An isoleucine in a loop of the target lay at the center of the binding site, flanked in sequence by a phenylalanine and a glutamate. The target was a pentapeptide repeat-containing protein from Nonomuraea, possibly a single domain of it, and the binder was a 123-residue nanobody. All structures and binding outcomes below were computed predictions, and none was measured experimentally.

Target sequence: MFGTTTFIDVAFIEATFNSGTTFGWATFTGFAFFDGAAFSGDAGFEGATGLEGAKLHDVRIAPAEVERRWPAAWREEPSVDGWRTLRLAAEPSGGPEDSGG

Starting nanobody: QVQLVESGGGLAQAGGSLRLSCAASGRTISDYTMAWFRQPPGKEREFVAAGSASGRYTYYADSVKGRFTISRDNAKNTVYLQMNSLKPEDTAVYYCAAADRYYSGSPAGFDYWGQGTQVTVSS

Folding the sequences together gives this model.
């Protein structure tokens, strides 16, 4: 077992995450802003904690046959044109997604 | 790489205003999320405000919401923090920070930091 990486007050706003992006077993404290981010390749969040309050407005997930593991606090959902999006698992599904702000 | 230099700090009275500037060089700020952090005396550095490269997203710590405004001027390659209704609790060294928008592998958060500018608010 390795120790965890801790992120304190991170903003990945409008970021593009390419292949090999990993946050596995990371601990997030403070804010975690992902509004407008895009995931174009595989993504690893297995074991990540502290993301229950993350901002996920307008997150885009490219249609690709890659492995993606999201935190338990997040839910991947369909969006437009074969792309997908993310919501907090505690939010009601099916509503329109607000812009961040 | 981008270099960041803060200015505009100084002494203010409670209830007063200051505007901090963060001049960037090396790269245009239009490609970066820009943020302000502060470190009060004897405390850990804490988040103040952030604004996305597009200007579409802005964020403020609860302690400053409604009083502080982050903005940018791409033509001057400069980010600002307008601080109104200052309180003694706003006393801190204020840092400008920038985050890249493109990641492969293990991301690291804010990549570039200025040297800081002191703000002191007297009661």
């Amino acid at each position: 077992m390795f120790g965890t990486t801790t992120f304190i007050d991170v903003a990945f706003i409008e970021a593009t995450f390419n292949s090999g992006t990993t946050f596995g077993w990371a601990t997030f404290t403070g804010f975690a802003f992902f509004d407008g981010a895009a995931f174009s390749g595989d993504a690893g969040f297995e074991g990540a904690t502290g993301l229950e309050g993350a901002k996920l407005h307008d997150v885009r997930i490219a249609p690709a046959e890659v492995e993606r593991r999201w935190p338990a606090a997040w839910r991947e959902e369909p969006s437009v044109d074969g792309w997908r999006t993310l919501r907090l698992a505690a939010e009601p599904s099916g509503g329109p997604e607000d812009s961040g702000g | 790489q981008v270099q960041l230099v803060e200015s505009g700090g100084g002494l203010a009275q409670a209830g007063g205003s200051l505007r901090l500037s963060c001049a960037a060089s090396g790269r245009t700020i239009s490609d970066y999320t820009m943020a302000w952090f502060r470190q009060p005396p004897g405390k850990e550095r804490e988040f103040v405000a952030a604004g996305s490269a597009s200007g579409r997203y802005t964020y403020y710590a609860d302690s400053v919401k409604g009083r502080f405004t982050i903005s940018r001027d791409n033509a001057k390659n400069t980010v600002y923090l307008q601080m109104n209704s200052l309180k003694p609790e706003d006393t801190a060294v204020y840092y400008c920070a920038a985050a890249d928008r493109y990641y492969s592998g293990s991301p690291a958060g804010f990549d570039y930091w200025g040297q800081g500018t002191q703000v002191t608010v007297s009661s």

Residues are numbered sequentially along each chain, without an antibody numbering scheme. In the starting model, the nanobody's CDR2 covered that isoleucine, target I13, along with target E14, D35 and D58. Framework F47 lay against target D9, F31 and F33, while CDR3 reached from target A11 to F23. Each round mutated the best design so far, called the template, and was compared with it.

## Round 1: Y57Q/Y59H

The predicted consequence of Y57Q/Y59H was greatly weakened binding. In CDR2 of the template, Y57 rested against target I13, E14, D35 and G36 and hydrogen-bonded to target D58. Binder Y59 contacted target I13 and F33 and hydrogen-bonded to target D35. The double mutant could not be docked reliably. Smaller polar side chains probably supplied too little nonpolar surface, although the two effects could not be separated.

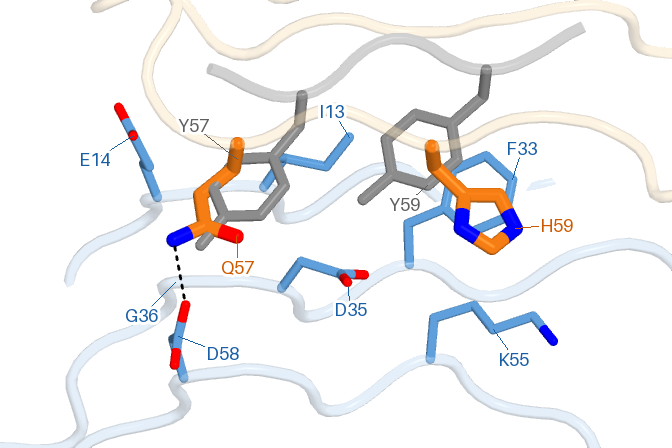
Y57Q/Y59H near target I13, F33, D35 and D58, with old side chains in gray, new ones in orange and target residues in blue. Dashes in these pictures mark polar contacts in a single prediction; the text follows the consensus of the predictions, so the two can differ.

## Round 2: S52F

Against the target, S52F made for a much worse predicted binder. The small CDR2 serine had sat directly against target I13 and E14, and the phenylalanine variant gave no dependable model of the complex. An aromatic ring might suit an isoleucine chemically, but there was probably no room for one.

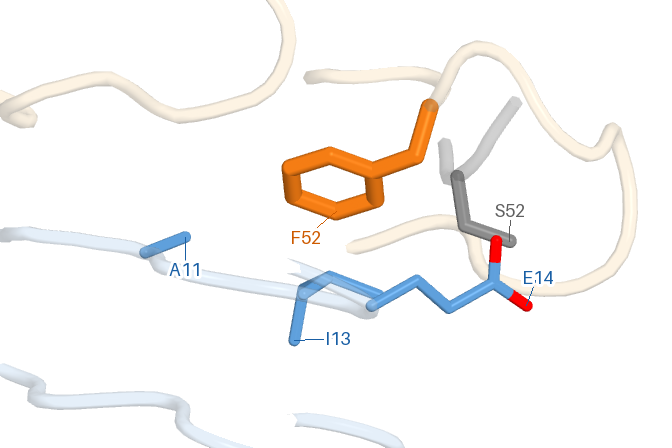
S52F beside target A11, I13 and E14.

## Round 3: Y59E

Y59E appeared to leave predicted affinity lower, and its binding mode was uncertain. Glutamate removed the ring that had lain against target I13 and F33. It also replaced a hydrogen-bond donor to target D35 with a negative charge, which that aspartate would be expected to repel.

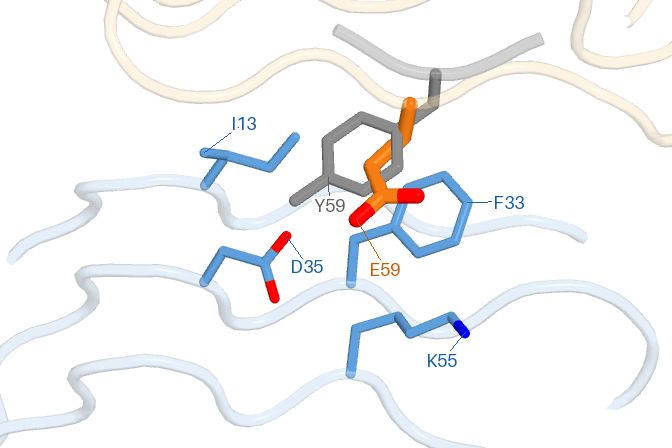
Y59E with target I13, F33, D35 and K55.

## Round 4: R56K

With R56K, predicted binding was preserved. Lysine kept the salt bridge that this CDR2 arginine had made with target D58, suggesting that either positive side chain could serve. Elsewhere, binder Y103 gained a backbone hydrogen bond to target T21, with no evident benefit. The starting design remained the template.

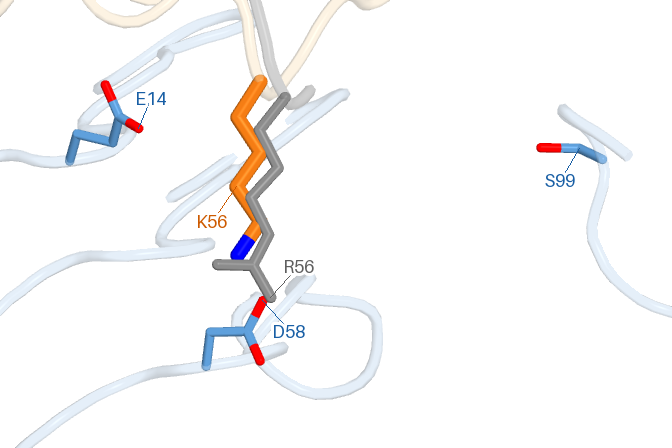
R56K near target E14 and D58.

## Round 5: S52Y

S52Y made for a far poorer binder in the prediction. As with phenylalanine, no reliable complex emerged to replace the serine's close fit against target I13 and E14. Restoring a hydroxyl on the end of a ring did not help, which pointed to bulk as the likely problem.

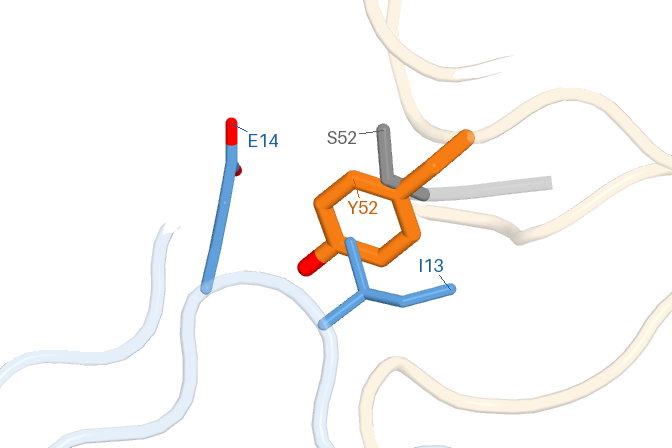
S52Y next to target I13 and E14.

## Round 6: A108G

A108G appeared to raise predicted affinity, and the mutant became the template. The CDR3 alanine had made no consistent contact, and the glycine only grazed target F7 and F12, so contacts did not explain the gain. Removing the methyl group may have let the loop bend more freely or approach more closely.

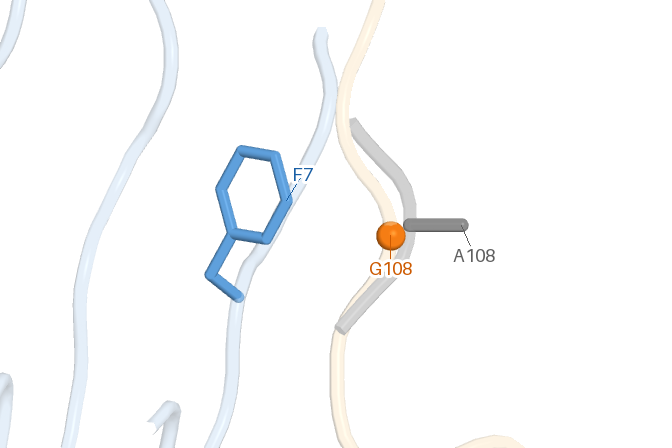
A108G near target F7.

## Round 7: F110M

The modelled consequence of F110M was weaker binding. F110, late in CDR3, had packed against target A11, whereas methionine made no lasting contact. Binder Y59 also lost a contact it had in this template with target K55. Methionine is hydrophobic but flexible, and it probably could not reproduce the flat, rigid surface of the ring.

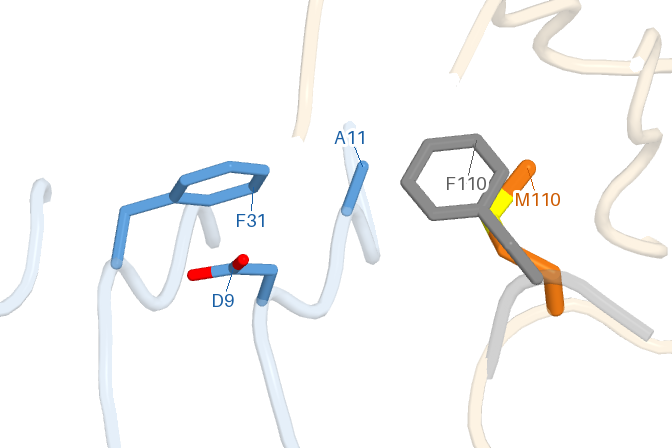
F110M with target D9, A11 and F31.

## Round 8: S54K/G105A

S54K/G105A made for a worse predicted binder. In CDR2, S54 had hydrogen-bonded to target E14 through both side chain and backbone, while lysine only brushed that glutamate despite its complementary charge. In CDR3, G105 had lightly touched target S19 through T22, and alanine skimmed only G20 and T22. Binder S52 lost contact with target E14, and binder R101 and Y102 lost contacts with target T16. The lost hydrogen bonds were a plausible cause, but neither mutation was tested alone.

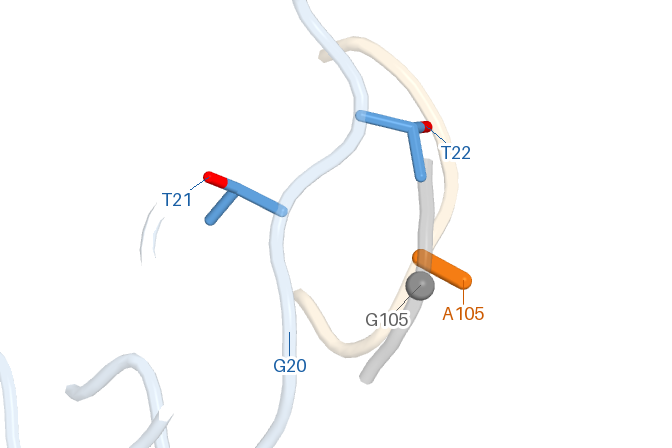
G105A beside target G20, T21 and T22.

## Round 9: Y103T/G109E

Y103T/G109E left computed affinity higher, and both CDR3 mutations were carried forward. Y103 had packed against target F12, A15 and F17 and made backbone hydrogen bonds with target T16 and N18, whereas threonine only just reached T16. At position 109, a glycine that had grazed target V10 gave way to a glutamate that lay against target F7 and hydrogen-bonded to the backbone of target I8.

Binder G108 gained a backbone hydrogen bond with target A11, and binder T33 in CDR1 now packed against the same alanine. Binder S52 lost its contacts with target E14, and binder R101 its backbone bond with target T16. CDR3 seemed to have traded one hold for another nearer the target's N-terminal strand, though neither mutation could be credited separately.

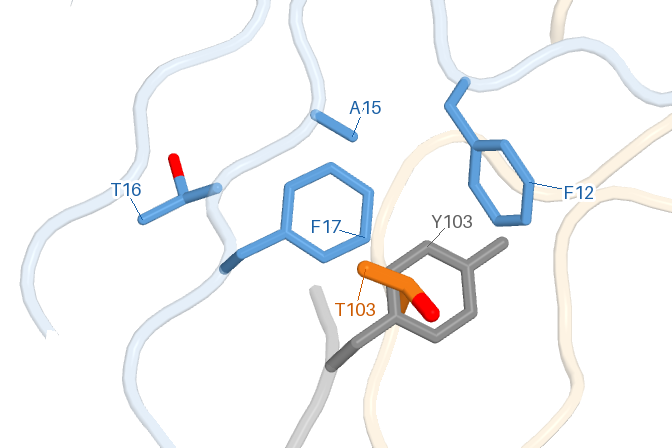
Y103T with target F12, A15, T16 and F17.

## Round 10: R101T/G108Y

R101T/G108Y weakened predicted binding. In this template, CDR3 residue R101 formed a salt bridge with target E14, and threonine made no stable contact in its place. Y108 kept the backbone bond with target A11 and added packing against target A11 and F12, and binder P107 also gained contact with F12. However, binder E109 lost its hold on target F7 and I8, and binder T33 left target A11. The missing charge, crowding by the new ring, or both may have outweighed the added packing.

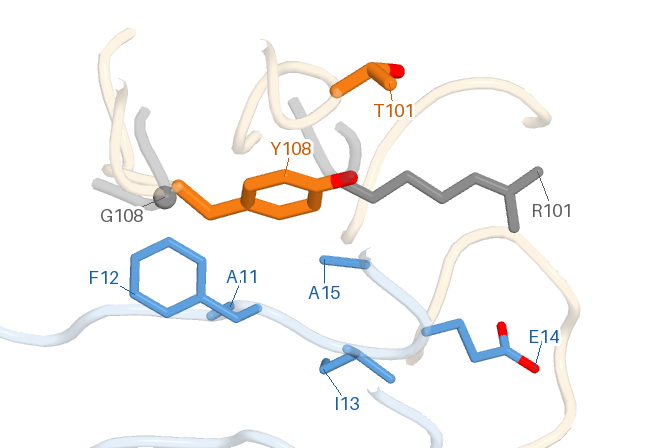
R101T/G108Y near target A11, F12, I13 and E14.

## Round 11: Y59V

Against the target, Y59V was predicted to make a much worse binder. Tyrosine had spanned target I13, F33, D35 and K55 and hydrogen-bonded to D35, while valine reached only F33. Binder T33 again lost target A11. New contacts from binder S52 to target E14 and from binder Y57 to target D58 did not compensate. Together with the histidine and glutamate variants, this suggested a need for tyrosine's combination of reach, ring and hydroxyl.

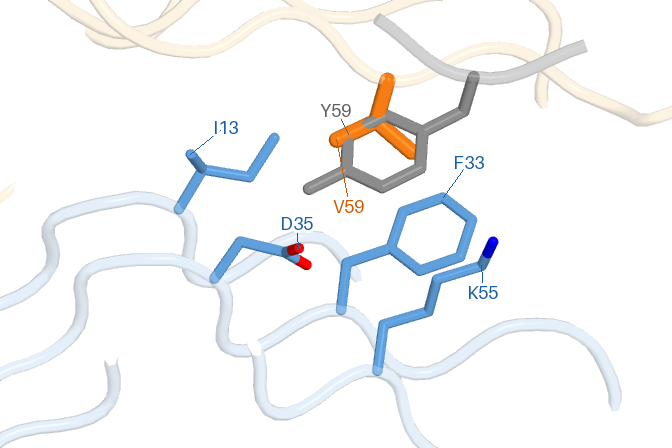
Y59V with target I13, F33, D35 and K55.

## Round 12: Y57L

Y57L appeared to leave predicted affinity far lower. Leucine only brushed target I13 and D35, giving up the tyrosine's packing against target E14 and G36 and its hydrogen bond to target D58. Hydrophobicity alone seemed insufficient on this partly acidic surface, where tyrosine could both lie flat and donate a hydrogen bond.

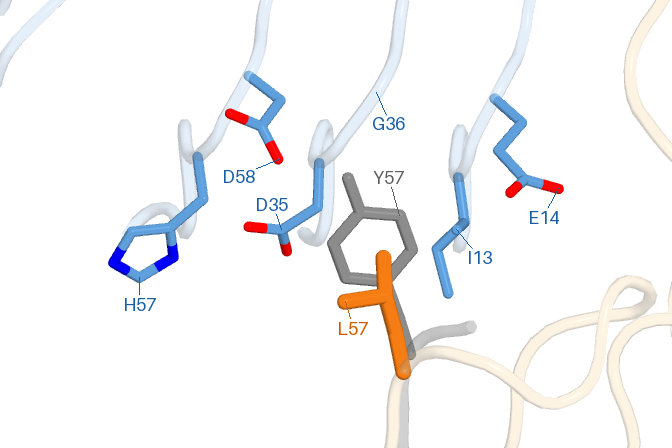
Y57L near target I13, E14, D35, G36 and D58.

## Round 13: P107R

The predicted consequence of P107R was stronger binding, and the mutation joined the template. By this stage the CDR3 proline had only a marginal contact with target F12. Arginine packed against target F7 and hydrogen-bonded to the backbone of target T6, while binder T103 gained a hydrogen bond to the backbone of target T16. A long side chain with a donor at its tip plausibly suited this strand, which offered both an aromatic ring and a backbone carbonyl.

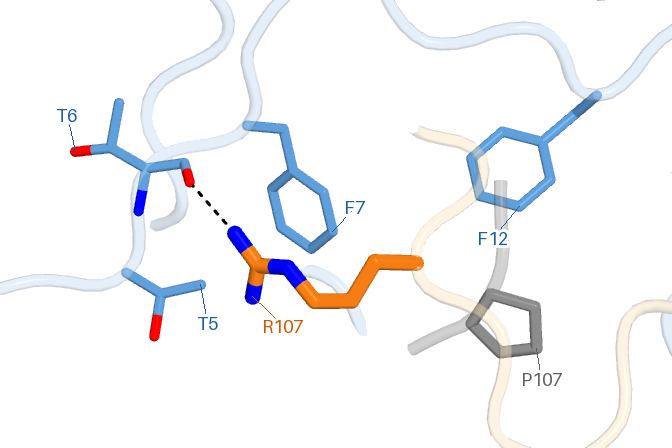
P107R with target T5, T6, F7 and F12.

## Round 14: F110S

F110S made for a far worse binder in the model. The phenylalanine had by now been packing against both target A11 and F31, and serine held neither. The nanobody shifted on the target, and binder T33, T103 and R107 lost contacts with target A11, T16 and T6, respectively. Taken with the methionine result, this suggested that the ring helped seat the wider interface.

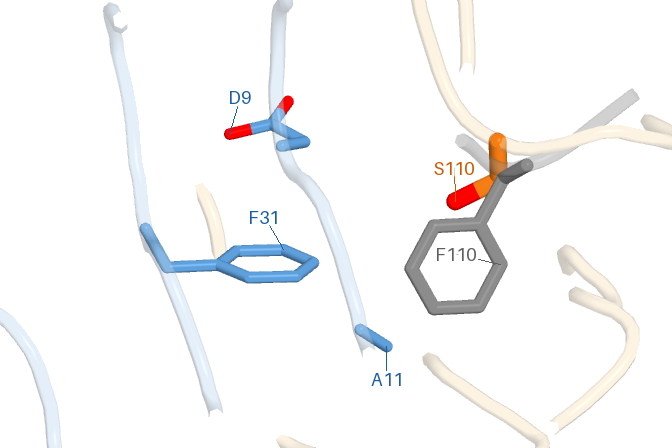
F110S near target D9, A11 and F31.

## Round 15: R107K

R107K seemed to leave predicted affinity where it was. Like arginine, lysine packed against target F7 and hydrogen-bonded to the backbone of target T6, consistent with a preference for a long, positively charged donor. Binder T103 lost its bond to target T16 at no clear cost. The template kept arginine.

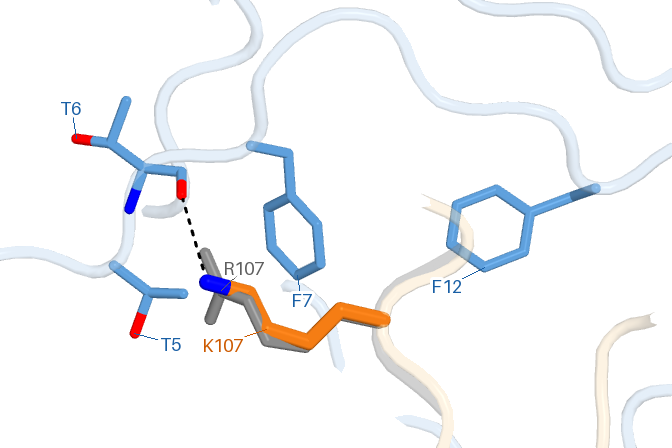
R107K with target T5, T6, F7 and F12.

## Round 16: T103P/G108V

With T103P/G108V, modelled binding was greatly weakened. T103 had contacted target A15 and hydrogen-bonded to target T16, whereas proline packed against target F12, A15 and F17 without that bond. V108 packed against target F7, F12 and F23 but lacked the glycine's backbone bond with target A11.

The nanobody shifted, with binder S54 regaining a backbone bond to target E14 and binder R101 and Y102 returning to target T16. Binder R107 lost target T6 and F7, and binder T33 lost target A11. The added hydrophobic contact may have pulled CDR3 away from its better arrangement, although the responsible mutation was not isolated.

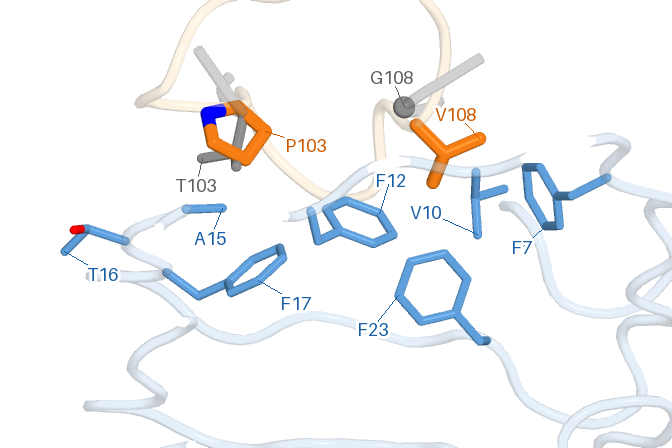
T103P/G108V among target F7, F12, A15, T16, F17 and F23.

## Round 17: I29L/T103S

I29L/T103S made for an essentially unchanged predicted binder and was not retained. Neither isoleucine nor leucine at CDR1 position 29 engaged the target consistently. Serine at 103 gave up the threonine's contacts with target A15 and T16, which suggested that these contributed little.

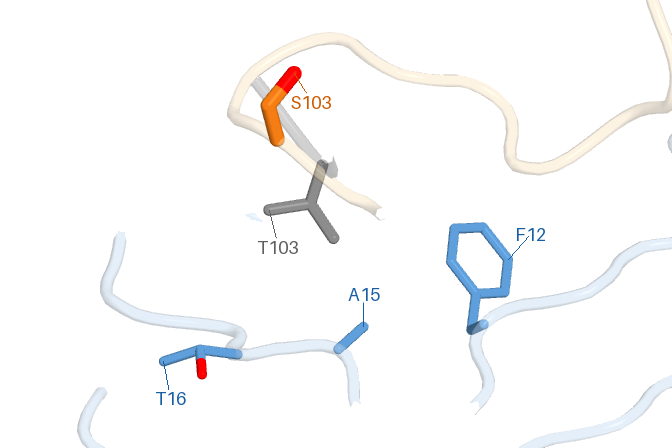
T103S near target F12, A15 and T16.

## Round 18: Y57L

Repeated on the template that now carried R107, Y57L again left predicted affinity lower. Leucine packed only against target D35, losing target I13, E14 and G36 and the hydrogen bond to target D58. A new salt bridge between binder R56 and target E14 did not make up for the tyrosine.

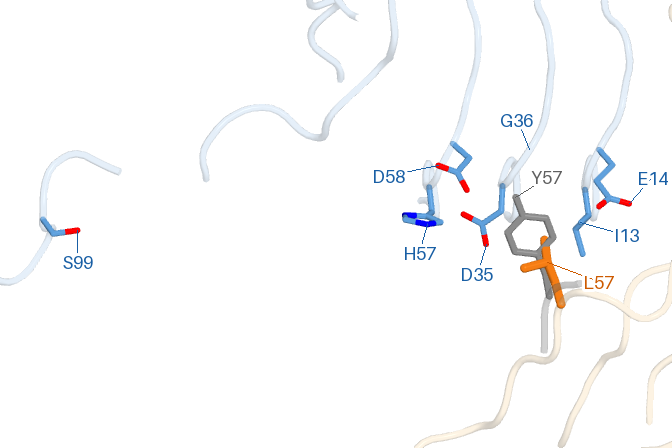
Y57L with target I13, E14, D35, G36 and D58.

## Final design and interface requirements

The best design was the template from round 13, carrying Y103T/P107R/A108G/G109E, all in CDR3. It was predicted to bind far better than the starting nanobody, with moderate confidence in the modelled interface.

Final sequence: QVQLVESGGGLAQAGGSLRLSCAASGRTISDYTMAWFRQPPGKEREFVAAGSASGRYTYYADSVKGRFTISRDNAKNTVYLQMNSLKPEDTAVYYCAAADRYTSGSRGEFDYWGQGTQVTVSS

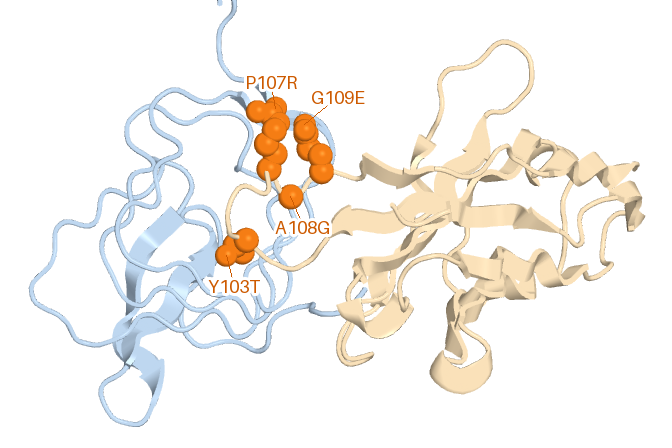
The final complex, with the target in pale blue, the nanobody in pale orange and side chains that differ from the start as orange spheres.

In CDR2, the predictions favored tyrosines at binder positions 57 and 59, covering the surface around target I13 and hydrogen-bonding to target D58 and D35, respectively. They favored a small residue at 52, against target I13. Serine at 54 hydrogen-bonded to target E14, and position 56 accepted either arginine or lysine.

In CDR3, they favored arginine or lysine at 107 to reach target T6 and F7, and glycine at 108, whose backbone paired with target A11. Glutamate at 109, against target F7 and I8, was favored in combination with threonine at 103, where serine also seemed tolerated. Phenylalanine was preferred at 110, against target A11 and F31. Binder T33 and framework F37 and F47 completed the packing around target A11, F31 and F33, but were never varied.

The predictions argued against bulky rings at 52, smaller or acidic replacements for the CDR2 tyrosines, and loss of the ring at 110. Large side chains at 108 also appeared unfavorable, though they were tested only alongside other mutations. Extra hydrophobic packing brought no predicted gain when it came at the expense of CDR3's hydrogen bonds to the target backbone between T6 and A11.